# Reading a nanobody's interface with a plant MIF

The target is macrophage migration inhibitory factor (MIF) from a flowering plant. Its site consists mostly of loops, which offer the binder, a nanobody, both nonpolar side chains and exposed backbone.

Target sequence: MPVLTLSTNVSLNDLDASSILSQVISTVASIMRTPEPFVMVSLEGSTTTCFGGTEEPAAYGELVSMGALNPELNKKLSAGIACVLETKLLVPKSRFFLKFYNTEGYNCALNGSIMVVESK

Starting nanobody: QWQLVESGGGLVQAGGSLRLSCTASGFTSSNIVLGWYRQTAGNEREWVAFIAVNGYAVYADSVKGRFTISRDNAKNTVYLQMNSLKPEDTAVYYCAANDWDRAILSWGQGTPVTVSS

Structure prediction before any mutation:
Amino acid sequence: MPVLTLSTNVSLNDLDASSILSQVISTVASIMRTPEPFVMVSLEGSTTTCFGGTEEPAAYGELVSMGALNPELNKKLSAGIACVLETKLLVPKSRFFLKFYNTEGYNCALNGSIMVVESK
Amino acid sequence: QWQLVESGGGLVQAGGSLRLSCTASGFTSSNIVLGWYRQTAGNEREWVAFIAVNGYAVYADSVKGRFTISRDNAKNTVYLQMNSLKPEDTAVYYCAANDWDRAILSWGQGTPVTVSS
């Protein structure tokens, strides 16, 4: 189950945030071969963000997954997500930083249960 | 290799019920999401319902409240209980396995479901 958190100094007030979320969800789901309902994306706009000494449009992301992440998949995810942010938020790819976290099911929980076959 | 074997399809009148089952074998990964896609003639496959290893289930809006997915982790079997069936539910139903450890989606040969009016 991929979980992507995104923050940006770009304001979402005049944008269709639902359309942005839908495109990011579709991109991640397609690349990770995961049904869209199992992809969570959180997007926060209007943050105070500085990069390279300026507050020009920038974004930060963290993608957490229980397995699957490797250099080849991460390249595709980075390119796909960056493309959506550039198109929809006008954040240049050079000002989007993305971290990847590959973890275990026991480090993740949904519906009050950890994501393993064994219950604790 | 992965094997997905569906059963339980058939002909049923509108308002009726069917229960699909699927046994999955050959998986070595711990995070396998099991579920169902369906396909009508001339259209792409659409997802119906999926269930994670911890029992969390998701449903397409078109089937919410009528379909229930469940899994038996000991038997690697997934079930789809389909109630209040409509002619629009007529499709070939495919069992699917999403391997989160490998980013692989696999599916079986399909089982046809026909709902007559």
């Amino acid at each position: 189950m991929p979980v992507l958190t995104l923050s940006t100094n770009v304001s979402l007030n005049d944008l269709d945030a639902s359309s942005i979320l839908s495109q990011v969800i579709s991109t991640v789901a397609s690349i990770m071969r995961t049904p869209e309902p199992f992809v969570m994306v959180s997007l926060e706009g209007s943050t105070t963000t500085c990069f390279g000494g300026t507050e020009e449009p920038a974004a930060y992301g963290e993608l957490v997954s229980m397995g699957a992440l490797n250099p080849e998949l991460n390249k595709k995810l980075s390119a796909g997500i960056a493309c959506v942010l550039e198109t929809k938020l006008l954040v240049p790819k050079s000002r989007f930083f993305l971290k990847f976290y590959n973890t275990e099911g026991y480090n993740c929980a949904l519906n009050g249960s950890i994501m393993v076959v064994e219950s604790k | 290799q992965w094997q997905l074997v569906e059963s339980g399809g058939g002909l049923v009148q509108a308002g009726g019920s069917l229960r699909l089952s699927c046994t999955a074998s050959g998986f070595t990964s711990s995070n396998i999401v099991l579920g169902w896609y369906r396909q009508t003639a001339g259209n792409e496959r659409e997802w119906v319902a999926f269930i994670a290893v911890n029992g969390y289930a998701v449903y397409a809006d078109s089937v919410k409240g009528r379909f229930t997915i469940s899994r038996d982790n000991a038997k690697n079997t997934v079930y789809l209980q389909m109630n209040s069936l409509k002619p629009e539910d007529t499709a070939v139903y495919y069992c699917a396995a999403n391997d989160w450890d490998r980013a692989i989606l696999s599916w079986g040969q399909g089982t046809p479901v026909t709902v007559s009016s």

Every structure and outcome here is computed, and none has been verified by measurement. Numbering runs sequentially along each chain, without an antibody scheme, and residues belong to the nanobody unless marked as the target's. Each trial makes one replacement in the parent, the best design so far.

## CDR3 and CDR1

Trial 1. Is I104D predicted to bind better or worse than the parent?

Prediction: Neither; it is about the same. In CDR3, I104 only grazes target R33. Aspartate forms a salt bridge with that arginine, and L105 gains a backbone hydrogen bond to it, yet these contacts bring no clear benefit. The parent stays.

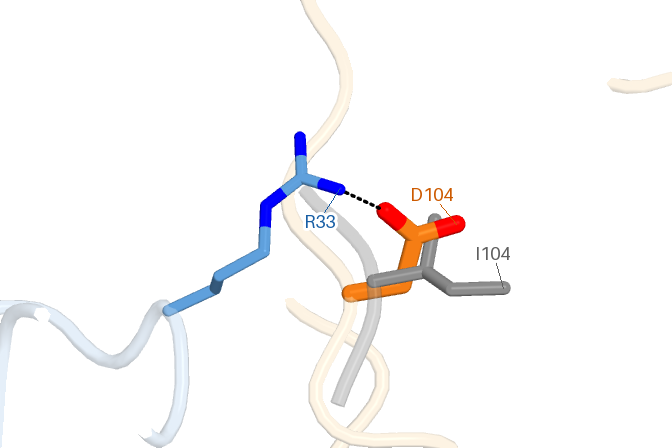
I104D beside target R33, with the old side chain gray, the new one orange and the target blue. These views use one predicted model apiece and draw its polar contacts as dashes; the text goes by what most predictions agree on, which may be fewer bonds.

Trial 2. Is V33A expected to hold the target more firmly?

Prediction: Yes, more firmly. Both valine and alanine at this CDR1 position rest against target F38, while A52 loses its packing on that ring. The contacts do not explain the gain, though a smaller side chain may ease crowding. V33A is carried forward.

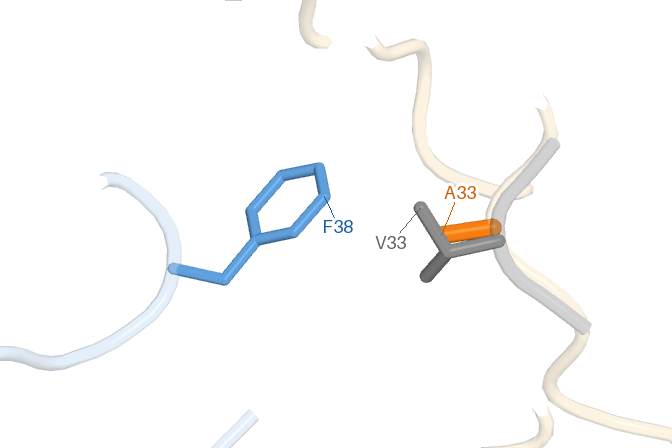
V33A beside target F38.

## CDR2

Trial 3. If built, would V53G be expected to beat the parent?

Prediction: Probably not; it would fall short. V53 lies against target M115, V116 and V117, which glycine hardly reaches. Losing that nonpolar cover is the likely cost, and valine stays.

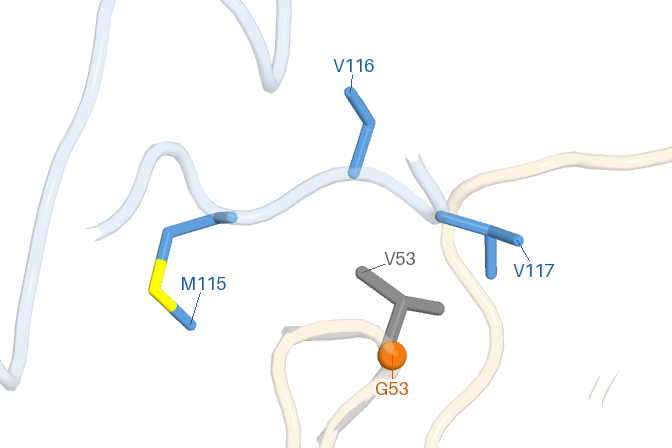
V53G with target M115, V116 and V117.

Trial 4. Is N54D predicted to be the better binder?

Prediction: No, far worse. N54 hydrogen-bonds to the backbone of target L110 and S113 and sits against target S113 and M115. The variant cannot be placed reliably, so its contacts are unknown. Aspartate lacks asparagine's donor group, and its charge may be unwelcome near backbone carbonyls.

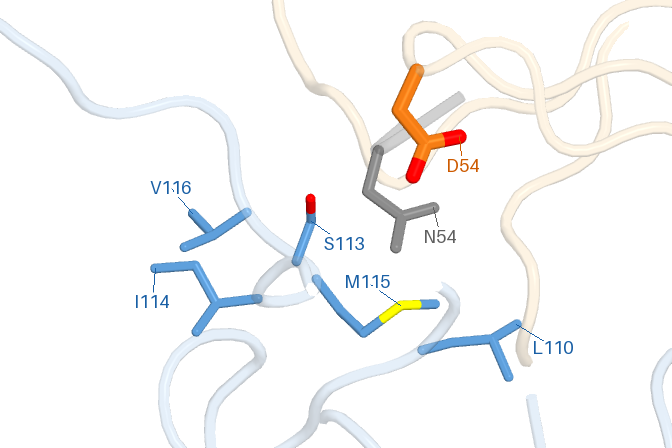
N54D with target L110 and S113 through V116.

Trial 5. Does F50L raise or lower predicted binding?

Prediction: Neither; binding is about the same. Leucine keeps phenylalanine's contacts with target P35 and F38 and adds target P37. Meanwhile, A52 gains contact with target F38 and V58 loses it. Either nonpolar side chain seems adequate, and F50 stays.

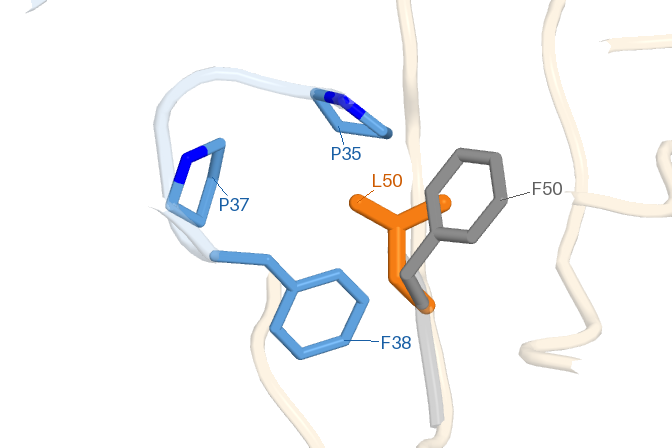
F50L with target P35, P37 and F38.

## CDR3 and the target loops

Trial 6. With V33A in place, is I104D expected to hold the target more firmly?

Prediction: Yes, more firmly. A glancing contact with target R33 again becomes a salt bridge, and L105 again gains its backbone hydrogen bond. This time N98 also settles against target T34. The parent differs from that of trial 1 only by V33A, suggesting that the charge pair's value depends on the surrounding fit. I104D is carried forward.

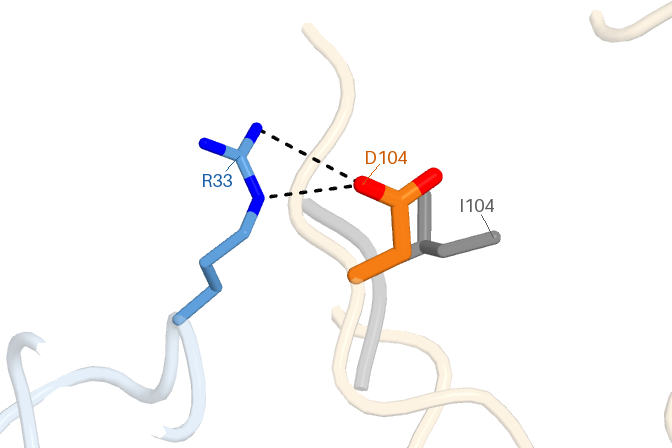
I104D beside target R33.

Trial 7. Would N98W be likely to outdo the parent?

Prediction: Probably not; it would fall far short. N98 hydrogen-bonds to the backbone of target R33 and lies against target T34 and P35. Tryptophan only skims the area, and despite gains elsewhere, A33 and L105 lose packing. The large ring probably cannot reproduce the compact amide's fit.

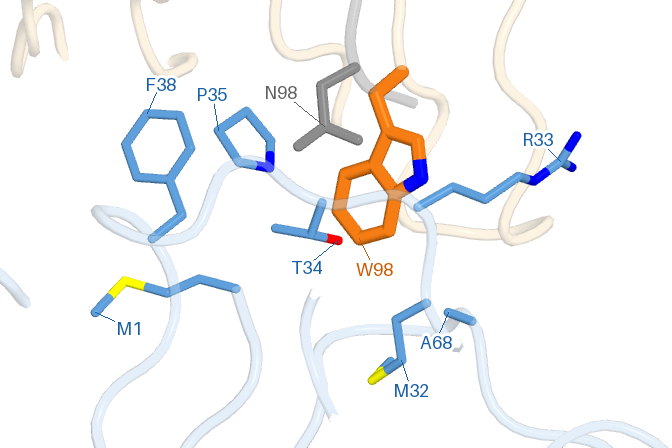
N98W with target M1, M32 through P35, F38 and A68.

Trial 8. Is A103G predicted to improve on the parent?

Prediction: No, it is far worse. The alanine methyl meets target M32, whereas glycine merely brushes target A68. New contacts from V53 and W100 do not compensate. Glycine may both leave a gap and loosen the loop.

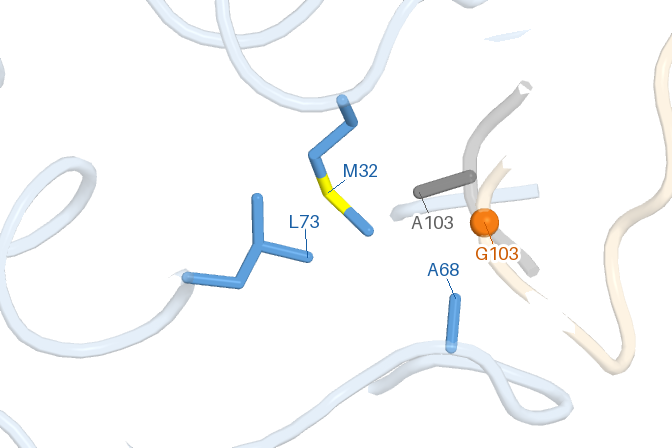
A103G with target M32, A68 and L73.

Trial 9. Is W100Y modelled to bind better or worse?

Prediction: Worse; binding drops sharply. W100 spans target M1, F38, M66 and M115, while tyrosine makes only faint contact with target G67 and A68. This methionine-rich patch appears to need the broad indole ring.

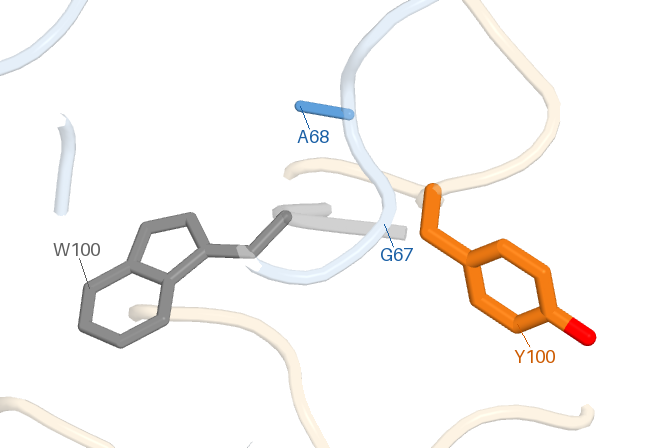
W100Y near target G67 and A68, with the old binder laid onto the new pose.

## Around target F38 and A68

Trial 10. Is A52L expected to give a firmer hold?

Prediction: No, a weaker one. In CDR2, A52 scarcely reaches target F38 and M115, and leucine presses against both. N31 gains a hydrogen bond to the backbone of target M66, but N98 loses its packing on target T34. The added bulk may shift the fit unfavorably.

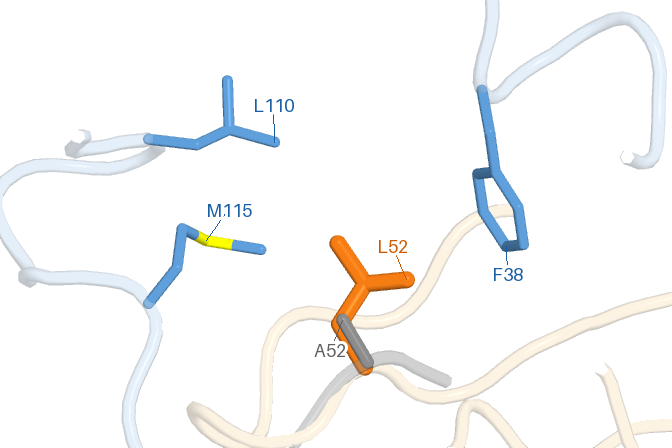
A52L with target F38, L110 and M115.

Trial 11. If built, would D101E be expected to beat the parent?

Prediction: Most likely, yes. In CDR3, D101 shares a backbone-to-backbone hydrogen bond with target A68, while glutamate only grazes target M66, G67 and A68. Elsewhere, N31 gains a hydrogen bond to the backbone of target M115. That may contribute, but the local contacts do not explain the improvement. D101E is carried forward.

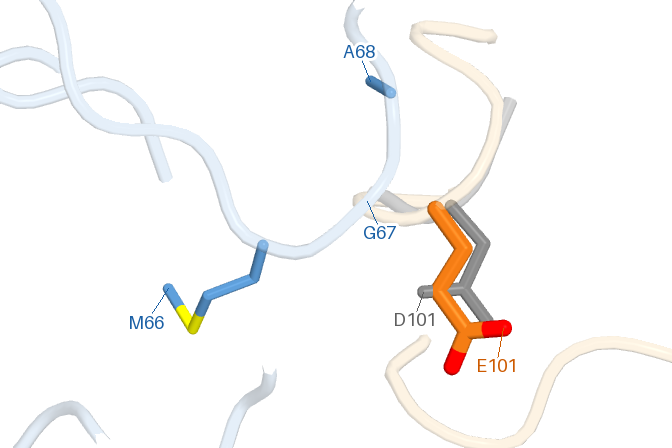
D101E with target M66, G67 and A68.

Trial 12. Is A33P predicted to be the better binder?

Prediction: No, far worse. Proline largely gives up alanine's contact with target F38. Although W47 and A103 find new contacts, N31 loses its hydrogen bond, N98 its packing on target P35, and A103 its packing on target M32. Proline's constrained backbone may distort CDR1 and unsettle its neighbors.

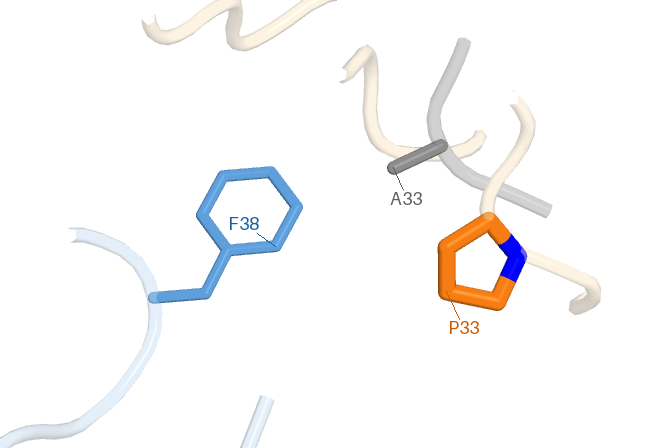
A33P beside target F38.

Trial 13. Does A103D raise or lower predicted binding?

Prediction: It lowers it greatly. Aspartate keeps alanine's contact with target M32 and adds target A68 and L73. All three are nonpolar, so burying a charge among them is probably costly. Together with A103G, this suggests a place suited to a methyl group.

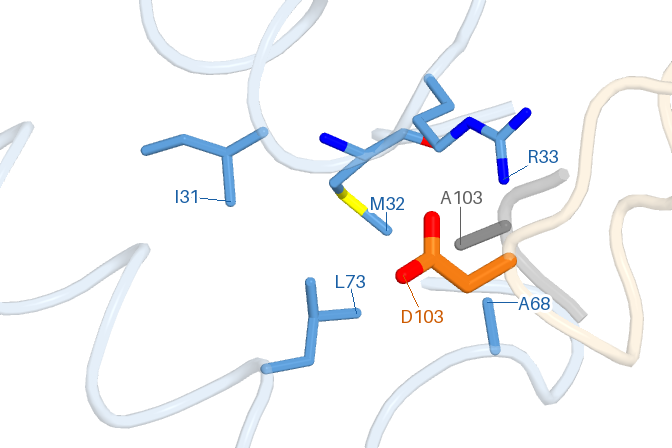
A103D with target I31, M32, R33, A68 and L73.

## CDR2 and CDR3

Trial 14. In the parent carrying V33A+D101E+I104D, is F50L expected to hold the target more firmly?

Prediction: No, about as firmly. Both side chains lie against target P35 and F38, and A52 gains contact with target F38. As in trial 5, the aromatic ring seems dispensable, but F50 stays.

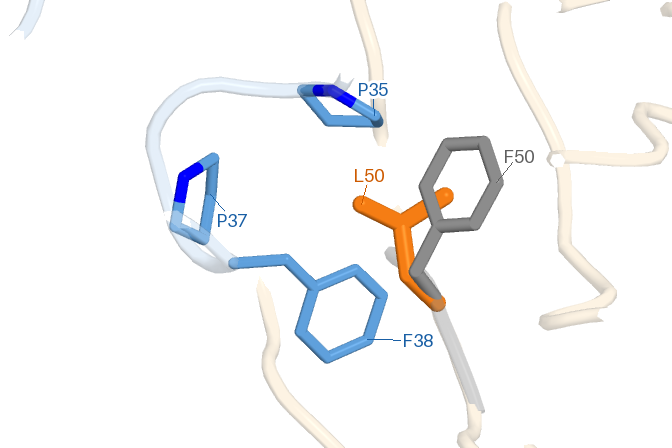
F50L with target P35, P37 and F38.

Trial 15. Would N54I be likely to outdo the parent?

Prediction: Probably not; it would fall short. Isoleucine still meets target M115 but cannot make asparagine's hydrogen bonds to target L110 and S113. Packing is also lost between V53 and target V116, and between N73 and target V117. Alongside N54D, this points to a need for a neutral hydrogen-bonding group.

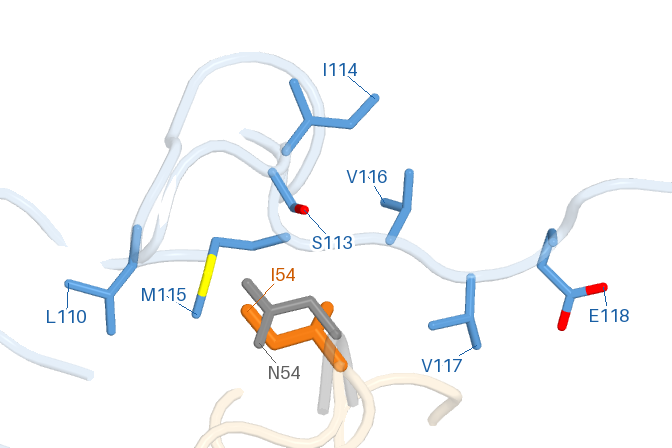
N54I with target L110 and S113 through E118.

Trial 16. Is E101F predicted to improve on the parent?

Prediction: No, it is far worse. Where glutamate only skims the loop, phenylalanine rests on target G67 and restores the backbone hydrogen bond with target A68. N31, however, loses its bond to target M115. With either acid faring better than phenylalanine, the position may prefer a polar side chain.

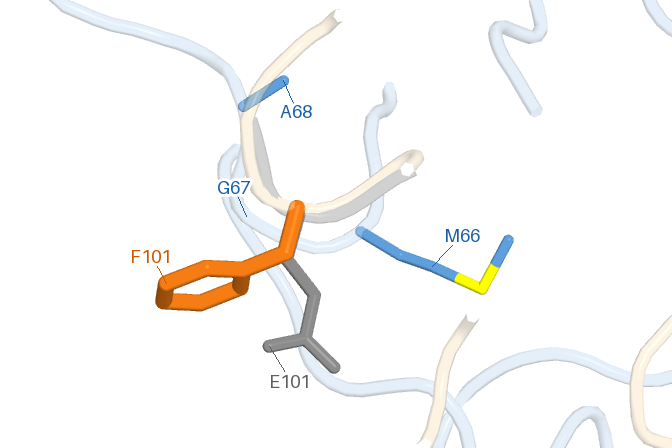
E101F with target M66, G67 and A68.

## The whole interface

The best design is V33A+D101E+I104D. It is predicted to bind far better than the starting nanobody, and its interface is modelled with confidence.

Final sequence: QWQLVESGGGLVQAGGSLRLSCTASGFTSSNIALGWYRQTAGNEREWVAFIAVNGYAVYADSVKGRFTISRDNAKNTVYLQMNSLKPEDTAVYYCAANDWERADLSWGQGTPVTVSS

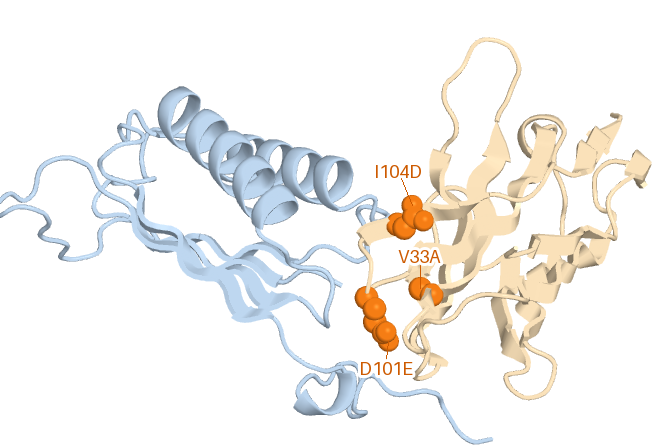
The final complex, with the target pale blue, the binder pale orange and the side chains of V33A+D101E+I104D as orange spheres.

The predictions favor a nonpolar core of well-matched sizes: tryptophan at 100 against the target's methionines and F38, alanine at 103 against target M32, and valine at 53 along target M115 through V117. Near target F38 they favor alanine at 33 and 52, while position 50 accepts phenylalanine or leucine.

Around that core, they favor asparagines at 54 and 98 to bond with the target's backbone, glutamate at 101 and, once A33 is present, aspartate at 104 to pair with target R33. They disfavor glycine at 53 or 103, negative charge at 54 or 103, proline at 33, isoleucine at 54, tyrosine at 100, and bulky nonpolar replacements at 52, 98 or 101, even when these add contacts.